# Mutating a minibinder against a Pedobacter DUF4476 domain-containing protein

Target, the Pedobacter DUF4476 domain-containing protein: MKGSFLFLGTILCLSSCIRIGSKKELVINSVPAASSSHLNLTAVSEEELFHIACFNNDTALVKIAVAKLTEQENLFHVACFNTQVTIRKIAVDKLKDESNLFHIAVFDKDAATRKLAVSKINNALHLNHIIANEQDGEIRKLAQNQLQQN

Starting minibinder: MEEKKEEIKEEVKELLEEIKEKLEGMGAEEAAESLKKIYKKYPNSNPEELLEHFKAIFEEYKEEFEEFVKKQ

The predicted pose of the binder on its target:
């Protein structure tokens, strides 16, 4: 029994099967991830994307879901609370509100994530606060550069 | 079964409030408001999943909450 097969599908090999005629299309695509491109695009509401982002354990699928989120409130929740740095960074990269970015810049445990948030901040009050309080010297230097570039 | 779900929903509310209060105490008011808004926006989520989600958030912030209290 070709397990991955049952509901899976890709098999070109199976195309190698002698049985000519009709292929059991169903299995052919074998992207076991259920043709993840389709999952990401057509029938998935913002609410369903957010549910994936919060509760699914498949990191690759969660990354795709977060990349497709459009509501800033959902993105900010992911940026604040997702346990994986790489996923938080995807959300931070899509944030637009400086108040939310400033929150990430002050509170995220991961220095690279804070640095990403700082790189998107232009408000002088935010930048001065970061310069005064951030413990990471590279992040303070980035905030100083941002402040002086305009 | 329905009574069990109601008990879990109450647990979720209590945990949400605890996390929210601790975040506010740290000055993380935007994050506290985010939790409140998300809970209101998605009230029909599976309560067991919500409970697990908020427990994970609490554990992630647990050390920060304790560190903040010690500095007081």
């Amino acid at each position: 029994m070709k397990g991955s097969f049952l509901f899976l599908g890709t098999i070109l090999c199976l195309s190698s099967c002698i049985r000519i005629g009709s292929k059991k299309e169903l299995v052919i695509n074998s992207v076991p991830a259920a043709s993840s491109s389709h999952l990401n695009l057509t029938a998935v509401s913002e609410e369903e994307l957010f549910h994936i982002a919060c509760f699914n354990n498949d990191t690759a699928l969660v990354k795709i879901a977060v990349a497709k989120l459009t509501e800033q409130e959902n993105l900010f929740h992911v940026a604040c609370f997702n346990t994986q740095v790489t996923i938080r960074k995807i959300a931070v990269d899509k944030l637009k509100d400086e108040s939310n970015l400033f929150h990430i810049a002050v509170f995220d445990k991961d220095a690279a994530t804070r640095k990403l948030a700082v790189s998107k901040i232009n408000n002088a009050l935010h930048l001065n606060h970061i310069i005064a309080n951030e413990q990471d010297g590279e992040i303070r230097k980035l905030a100083q550069n941002q402040l002086q570039q305009n | 079964m329905e009574e069990k779900k109601e008990e879990i929903k109450e647990e979720v509310k209590e945990l949400l409030e605890e996390i929210k209060e601790k975040l506010e105490g740290m000055g993380a008011e935007e994050a506290a408001e985010s939790l409140k808004k998300i809970y209101k926006k998605y009230p029909n989520s599976n309560p067991e999943e919500l409970l697990e989600h908020f427990k994970a958030i609490f554990e992630e912030y647990k050390e920060e909450f304790e560190e903040f209290v010690k500095k007081q």

All structures and binding changes here are computed predictions, unconfirmed by measurement.

## L23F/E33D/H53L/E67G

Q: What does L23F/E33D/H53L/E67G do to affinity for the target?

A: It sharply reduces predicted affinity, so the starting design remains the reference, the best so far. Originally, binder L23 rests on target F81, while binder H53 touches target C54 and F55 and hydrogen-bonds to H77. Leucine cannot make that bond, but the mutant cannot be placed reliably, leaving the cause uncertain.

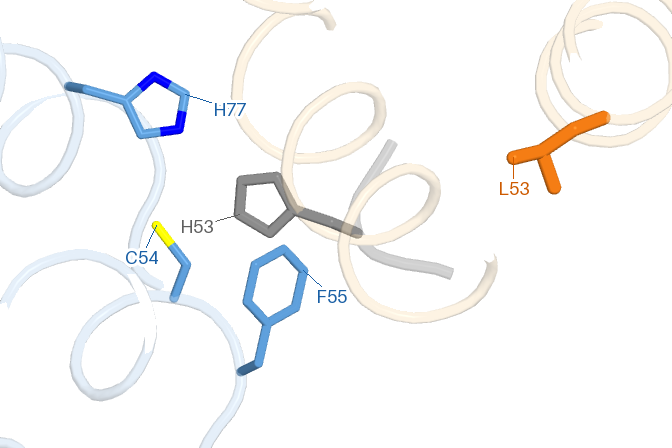
H53L overlaid on the earlier pose by target C54, F55 and H77, with the old side chain gray, the new orange and target residues blue. In every panel, a dashed line is a polar contact in that particular model; the text follows the consensus of the predictions, so the two can differ.

## E30L/I38F/E64N

Q: Would E30L/I38F/E64N make the binder hold on more firmly?

A: Yes, far more firmly in the prediction, and it becomes the reference. The binder repositions, and in helix 2 its F38 reaches target C54 and F55 as well as isoleucine's partners, F50 and H77. Binder L30 replaces a charge beside target F76, and binder N64 hydrogen-bonds to the target's F107 backbone. Better coverage of an aromatic surface plausibly helps, though no mutation is tested alone.

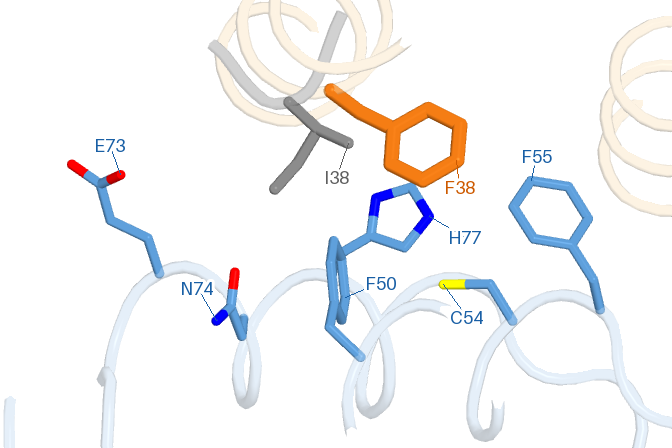
I38F among target F50, C54, F55, E73, N74 and H77.

## Y42R/H53Y

Q: Tighter or looser binding after Y42R/H53Y?

A: Tighter, as modelled, and both mutations carry forward. Binder R42 trades tyrosine's contacts with target H51 and F55 for contact with F50 and a salt bridge to E47. In helix 3, binder Y53 keeps histidine's contacts and hydrogen bond while also leaning against target H77. Either the charge pairing or the larger ring could help.

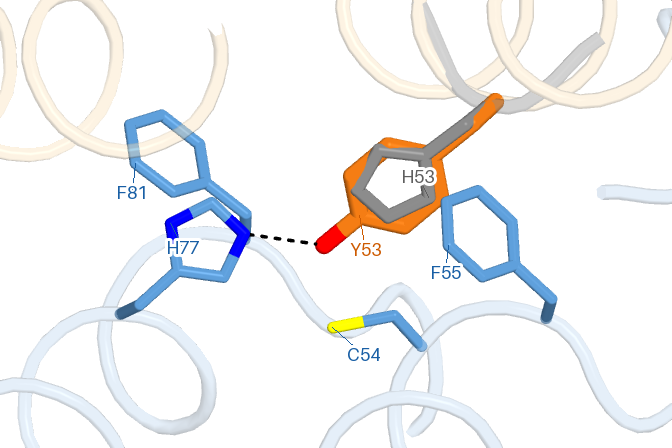
H53Y by target C54, F55, H77 and F81, with the old binder overlaid on the new pose.

## A31Q/Y61V

Q: Would ordering A31Q/Y61V give me a better binder?

A: Yes, a better predicted binder, and the new reference. Binder Q31 keeps alanine's contacts with target C80 and F81 and lies against H103, still hydrogen-bonding to it. Binder V61 gives up tyrosine's contact with target F81 and bond to the C80 backbone, while binder E67 gains a salt bridge to target K109 and E60 loses one. These trades do not clearly explain the gain.

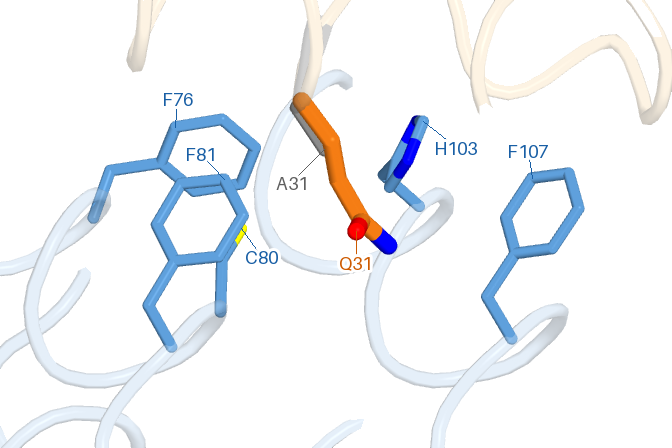
A31Q near target F76, C80, F81, H103 and F107.

## K22L/G25A/F38H/Y53H

Q: How does K22L/G25A/F38H/Y53H affect affinity?

A: Predicted affinity falls steeply, and the reference stands. Binder H38 bonds to the target's E73 backbone but loses C54 and F55, and the binder moves, breaking its R42 salt bridge to target E47. Binder H53 still bonds to target H77, and positions 22 and 25 stay clear. Smaller, more polar rings probably cover this hydrophobic patch less well.

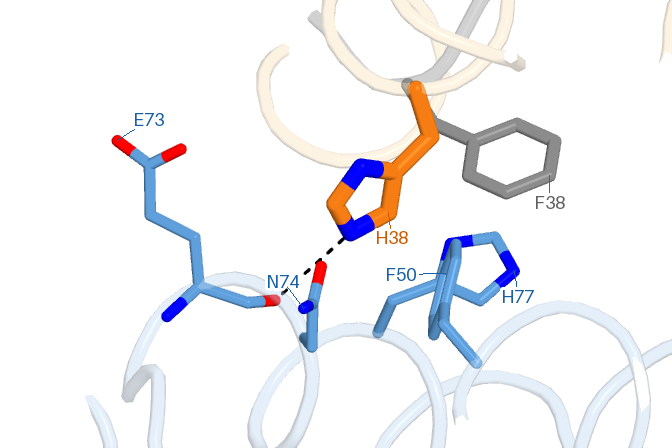
F38H by target F50, E73, N74 and H77, with the old binder overlaid on the new pose.

## L23A/A28D

Q: With L23A/A28D, would the grip be firmer?

A: No, the computed grip is much weaker, and the mutant is dropped. Alanine at binder position 23, in helix 1, no longer reaches target F81. Loop residue D28 hydrogen-bonds to target H103, but binder Q31 loses its own bond there. Uncovering F81 and setting a charge against target F107 may both be costly.

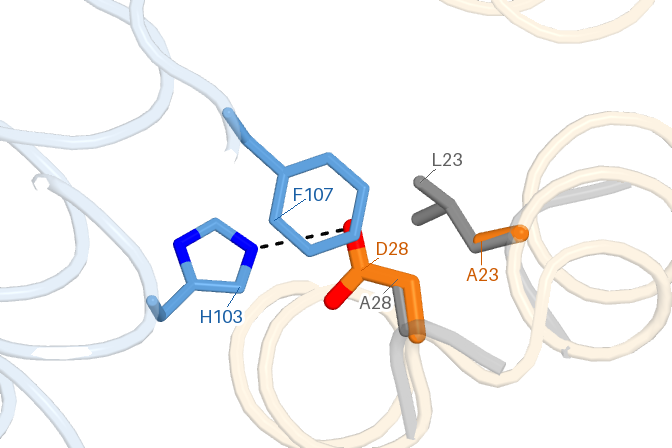
A28D and L23A, with target H103 and F107 drawn and the old binder overlaid on the new pose.

## E60N/K71R

Q: Does E60N/K71R tighten or loosen binding?

A: Neither, really, in the prediction, so the reference stays. Both binder positions newly engage the target: N60 touches T83 and bonds to K109, while R71 bonds to V106 and Q135 but approaches the like-charged R114. Repulsion and the loss of binder E67's salt bridge to target K109 may cancel the gains.

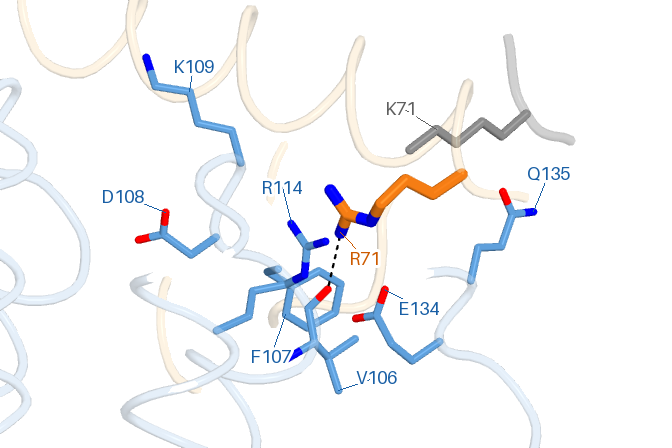
K71R near target V106, F107, D108, K109, R114, E134 and Q135, with the old binder overlaid on the new pose.

## Q31A/P43K/E67D/K70A

Q: Is Q31A/P43K/E67D/K70A a better binder to order?

A: Yes, it is predicted to be better and becomes the reference. Binder A31 keeps target C80 and F81 but gives up H103, so glutamine's hydrogen bond appears dispensable. Binder D67 preserves the salt bridge to target K109, and positions 43 and 70 stay off the target. The contacts leave this improvement unexplained.

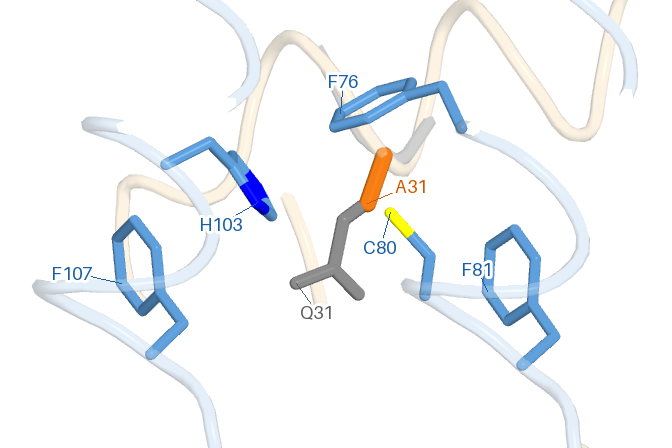
Q31A near target F76, C80, F81, H103 and F107.

## K41N/N64Q

Q: What happens to affinity with K41N/N64Q?

A: Predicted affinity hardly moves, and the reference is kept. Binder K41 only grazes target E73, so asparagine forfeits little. Binder Q64 swaps contact with target K109 for a bond to the F107 backbone, and binder D67 loses its salt bridge. These polar contacts seem exchangeable.

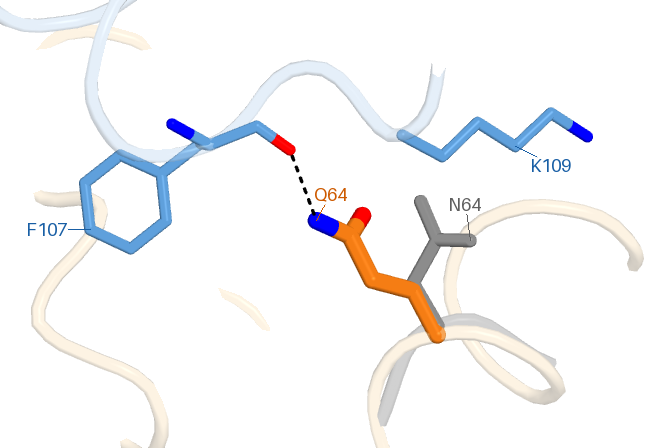
N64Q beside target F107 and K109.

## K22L/F38K/Y53H/V61M

Q: Would a binder carrying K22L/F38K/Y53H/V61M hold more firmly?

A: No, far less firmly as modelled, so it is set aside. Binder K38 bonds to target N74 but abandons C54 and F55, and the binder sits differently. Its H53 retains the bond to target H77, while L22 and M61 pick up target I11 and F81, respectively. A charged chain probably suits the aromatic patch poorly, though Y53H may share the blame.

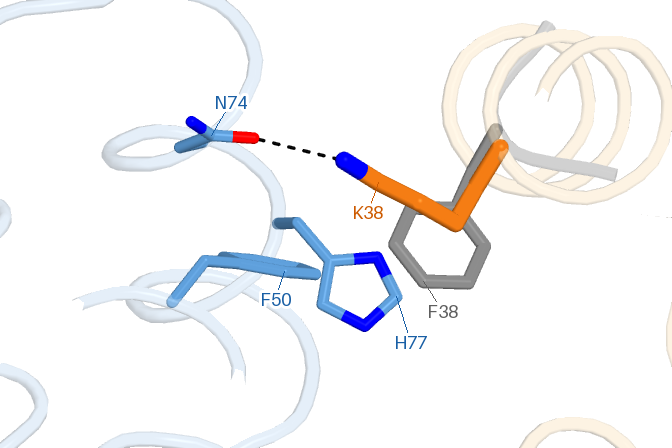
F38K by target F50, N74 and H77, with the old binder overlaid on the new pose.

## L23E/E60N

Q: Is binding tighter or looser with L23E/E60N?

A: Much looser, by prediction, and the reference is unchanged. Binder E23 only brushes target F81, and binder A31 loses that ring too. Binder position 60 skims target T83 either way. Since E60N appeared in an earlier neutral mutant, the likelier cause is a charge replacing leucine beside F81.

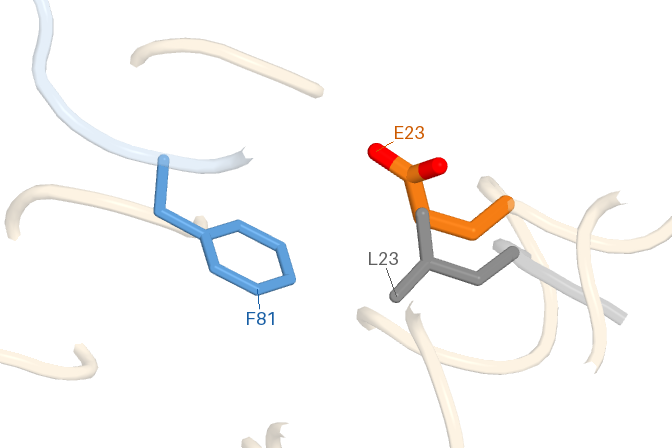
L23E beside target F81.

## L23I/A31L/D67G

Q: Would I get a better binder by ordering L23I/A31L/D67G?

A: No, a worse one is expected, and it is not kept. Binder I23 still meets target F81, and L31 adds target H103 to alanine's contacts. Binder G67 loses the salt bridge to target K109, but E60 and E63 take over. With contacts largely preserved, poorer fit around F81 is only a guess.

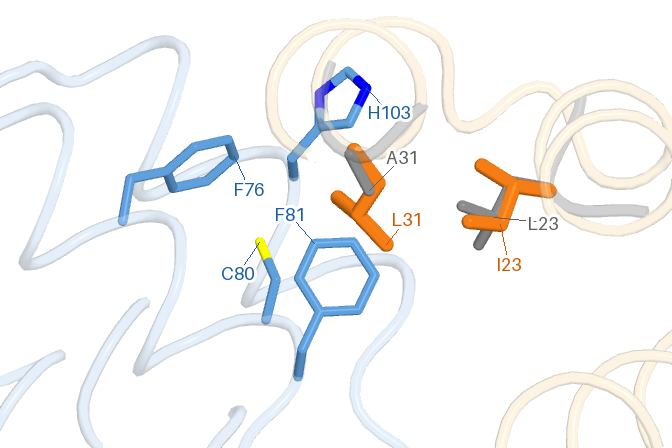
A31L and L23I by target F76, C80, F81 and H103, with the old binder overlaid on the new pose.

## G27W/Y53M/I57N

Q: What does G27W/Y53M/I57N do to affinity?

A: It greatly reduces predicted affinity and is discarded. The mutations remove binder Y53's ring and bond to target H77, make binder I57 polar beside target F81, and put bulk into a loop grazing target F107. Any could hurt, but no reliable bound arrangement emerges to show which.

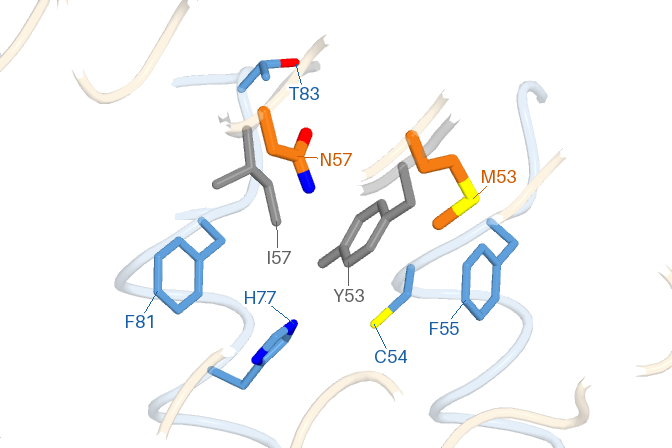
Y53M and I57N overlaid on the earlier pose by target C54, F55, H77, F81 and T83.

## M26L/F38M

Q: Would M26L/F38M give a firmer hold?

A: No, the computed hold is weaker, so the reference remains. Binder position 26 only skims target F107 before and after. Binder M38 reaches all of phenylalanine's partners, although the binder shifts. A flexible chain may fit them less snugly than a flat ring.

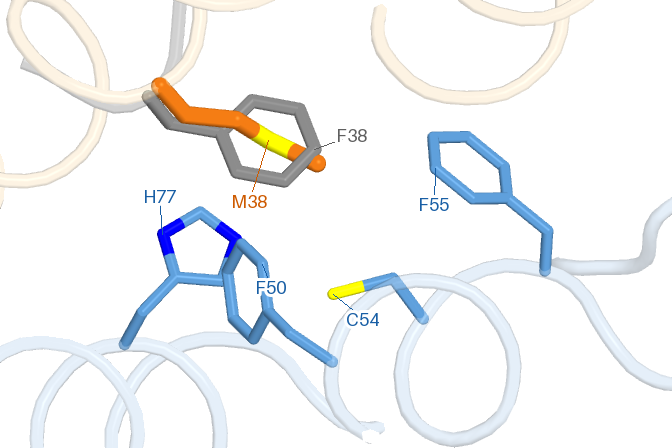
F38M among target F50, C54, F55 and H77, with the old binder overlaid on the new pose.

## L23I/F38Y

Q: Tighter or looser with L23I/F38Y?

A: Looser in the model, and neither mutation is kept. Binder I23 stays against target F81, but Y38 loses target F55, and as the binder moves its A31 slips off F81. The added hydroxyl may fit poorly, though L23I also appeared in an earlier weaker mutant.

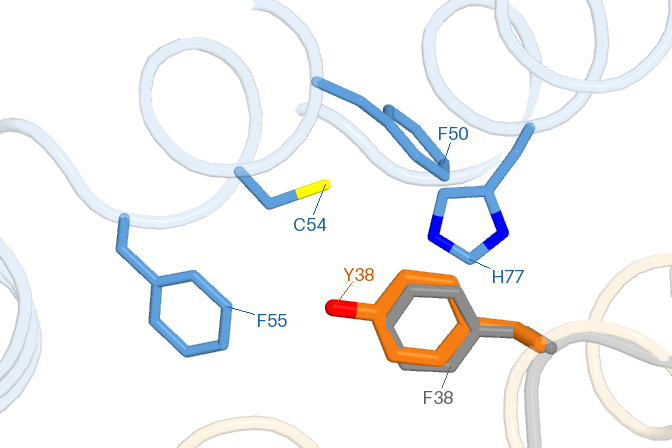
F38Y among target F50, C54, F55 and H77, with the old binder overlaid on the new pose.

## K37Y/I57S/E60A

Q: Would ordering K37Y/I57S/E60A improve on the reference?

A: No, it is predicted to bind worse and is dropped. Binder positions 37 and 60 lose only glancing contacts with target E73 and T83, respectively. Binder S57 scarcely reaches target F81, where isoleucine sat snugly, probably the costlier loss.

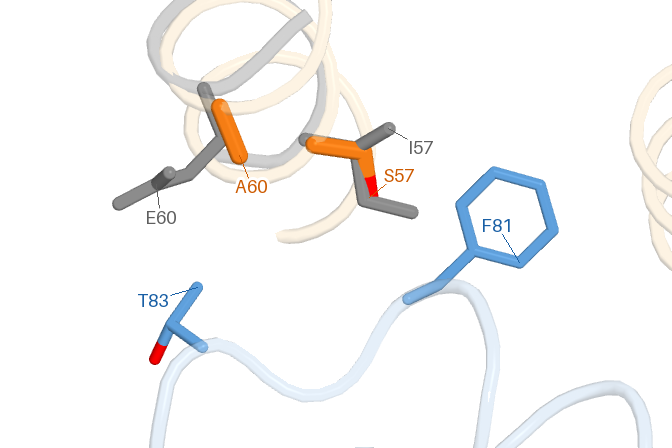
E60A and I57S near target F81 and T83.

## What this target wants

The best design carries E30L/I38F/Y42R/P43K/H53Y/Y61V/E64N/E67D/K70A and is predicted to bind far better than the start.

Final sequence: MEEKKEEIKEEVKELLEEIKEKLEGMGAELAAESLKKFYKKRKNSNPEELLEYFKAIFEEVKENFEDFVAKQ

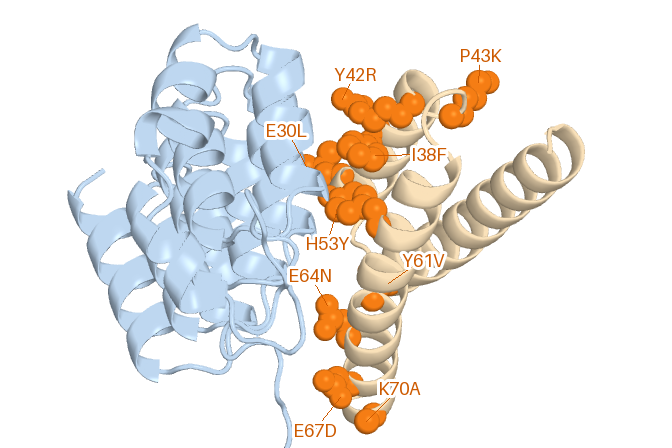
The final complex, with the target pale blue, the binder pale orange and side chains that differ from the start as orange spheres.

Mutations came in groups, so individual preferences are inferences. The predictions favor covering two hydrophobic patches. At target F50, C54, F55 and H77, they favor binder F38 alongside Y53, which also hydrogen-bonds to H77, flanked by binder R42 at target F50 and E49 bonding to target H51. Around target F81, they favor nonpolar binder L23, L35 and I57 with a small A31, extended by L30 on target F76 and A28 on target F107. Polar binder N64 and D67 suit target K109 but seem replaceable.

The predictions argue against replacing binder F38 or L23, even conservatively, against shrinking or adding polarity to the side chains around target F81, and against trading hydrophobic contact for extra hydrogen bonds.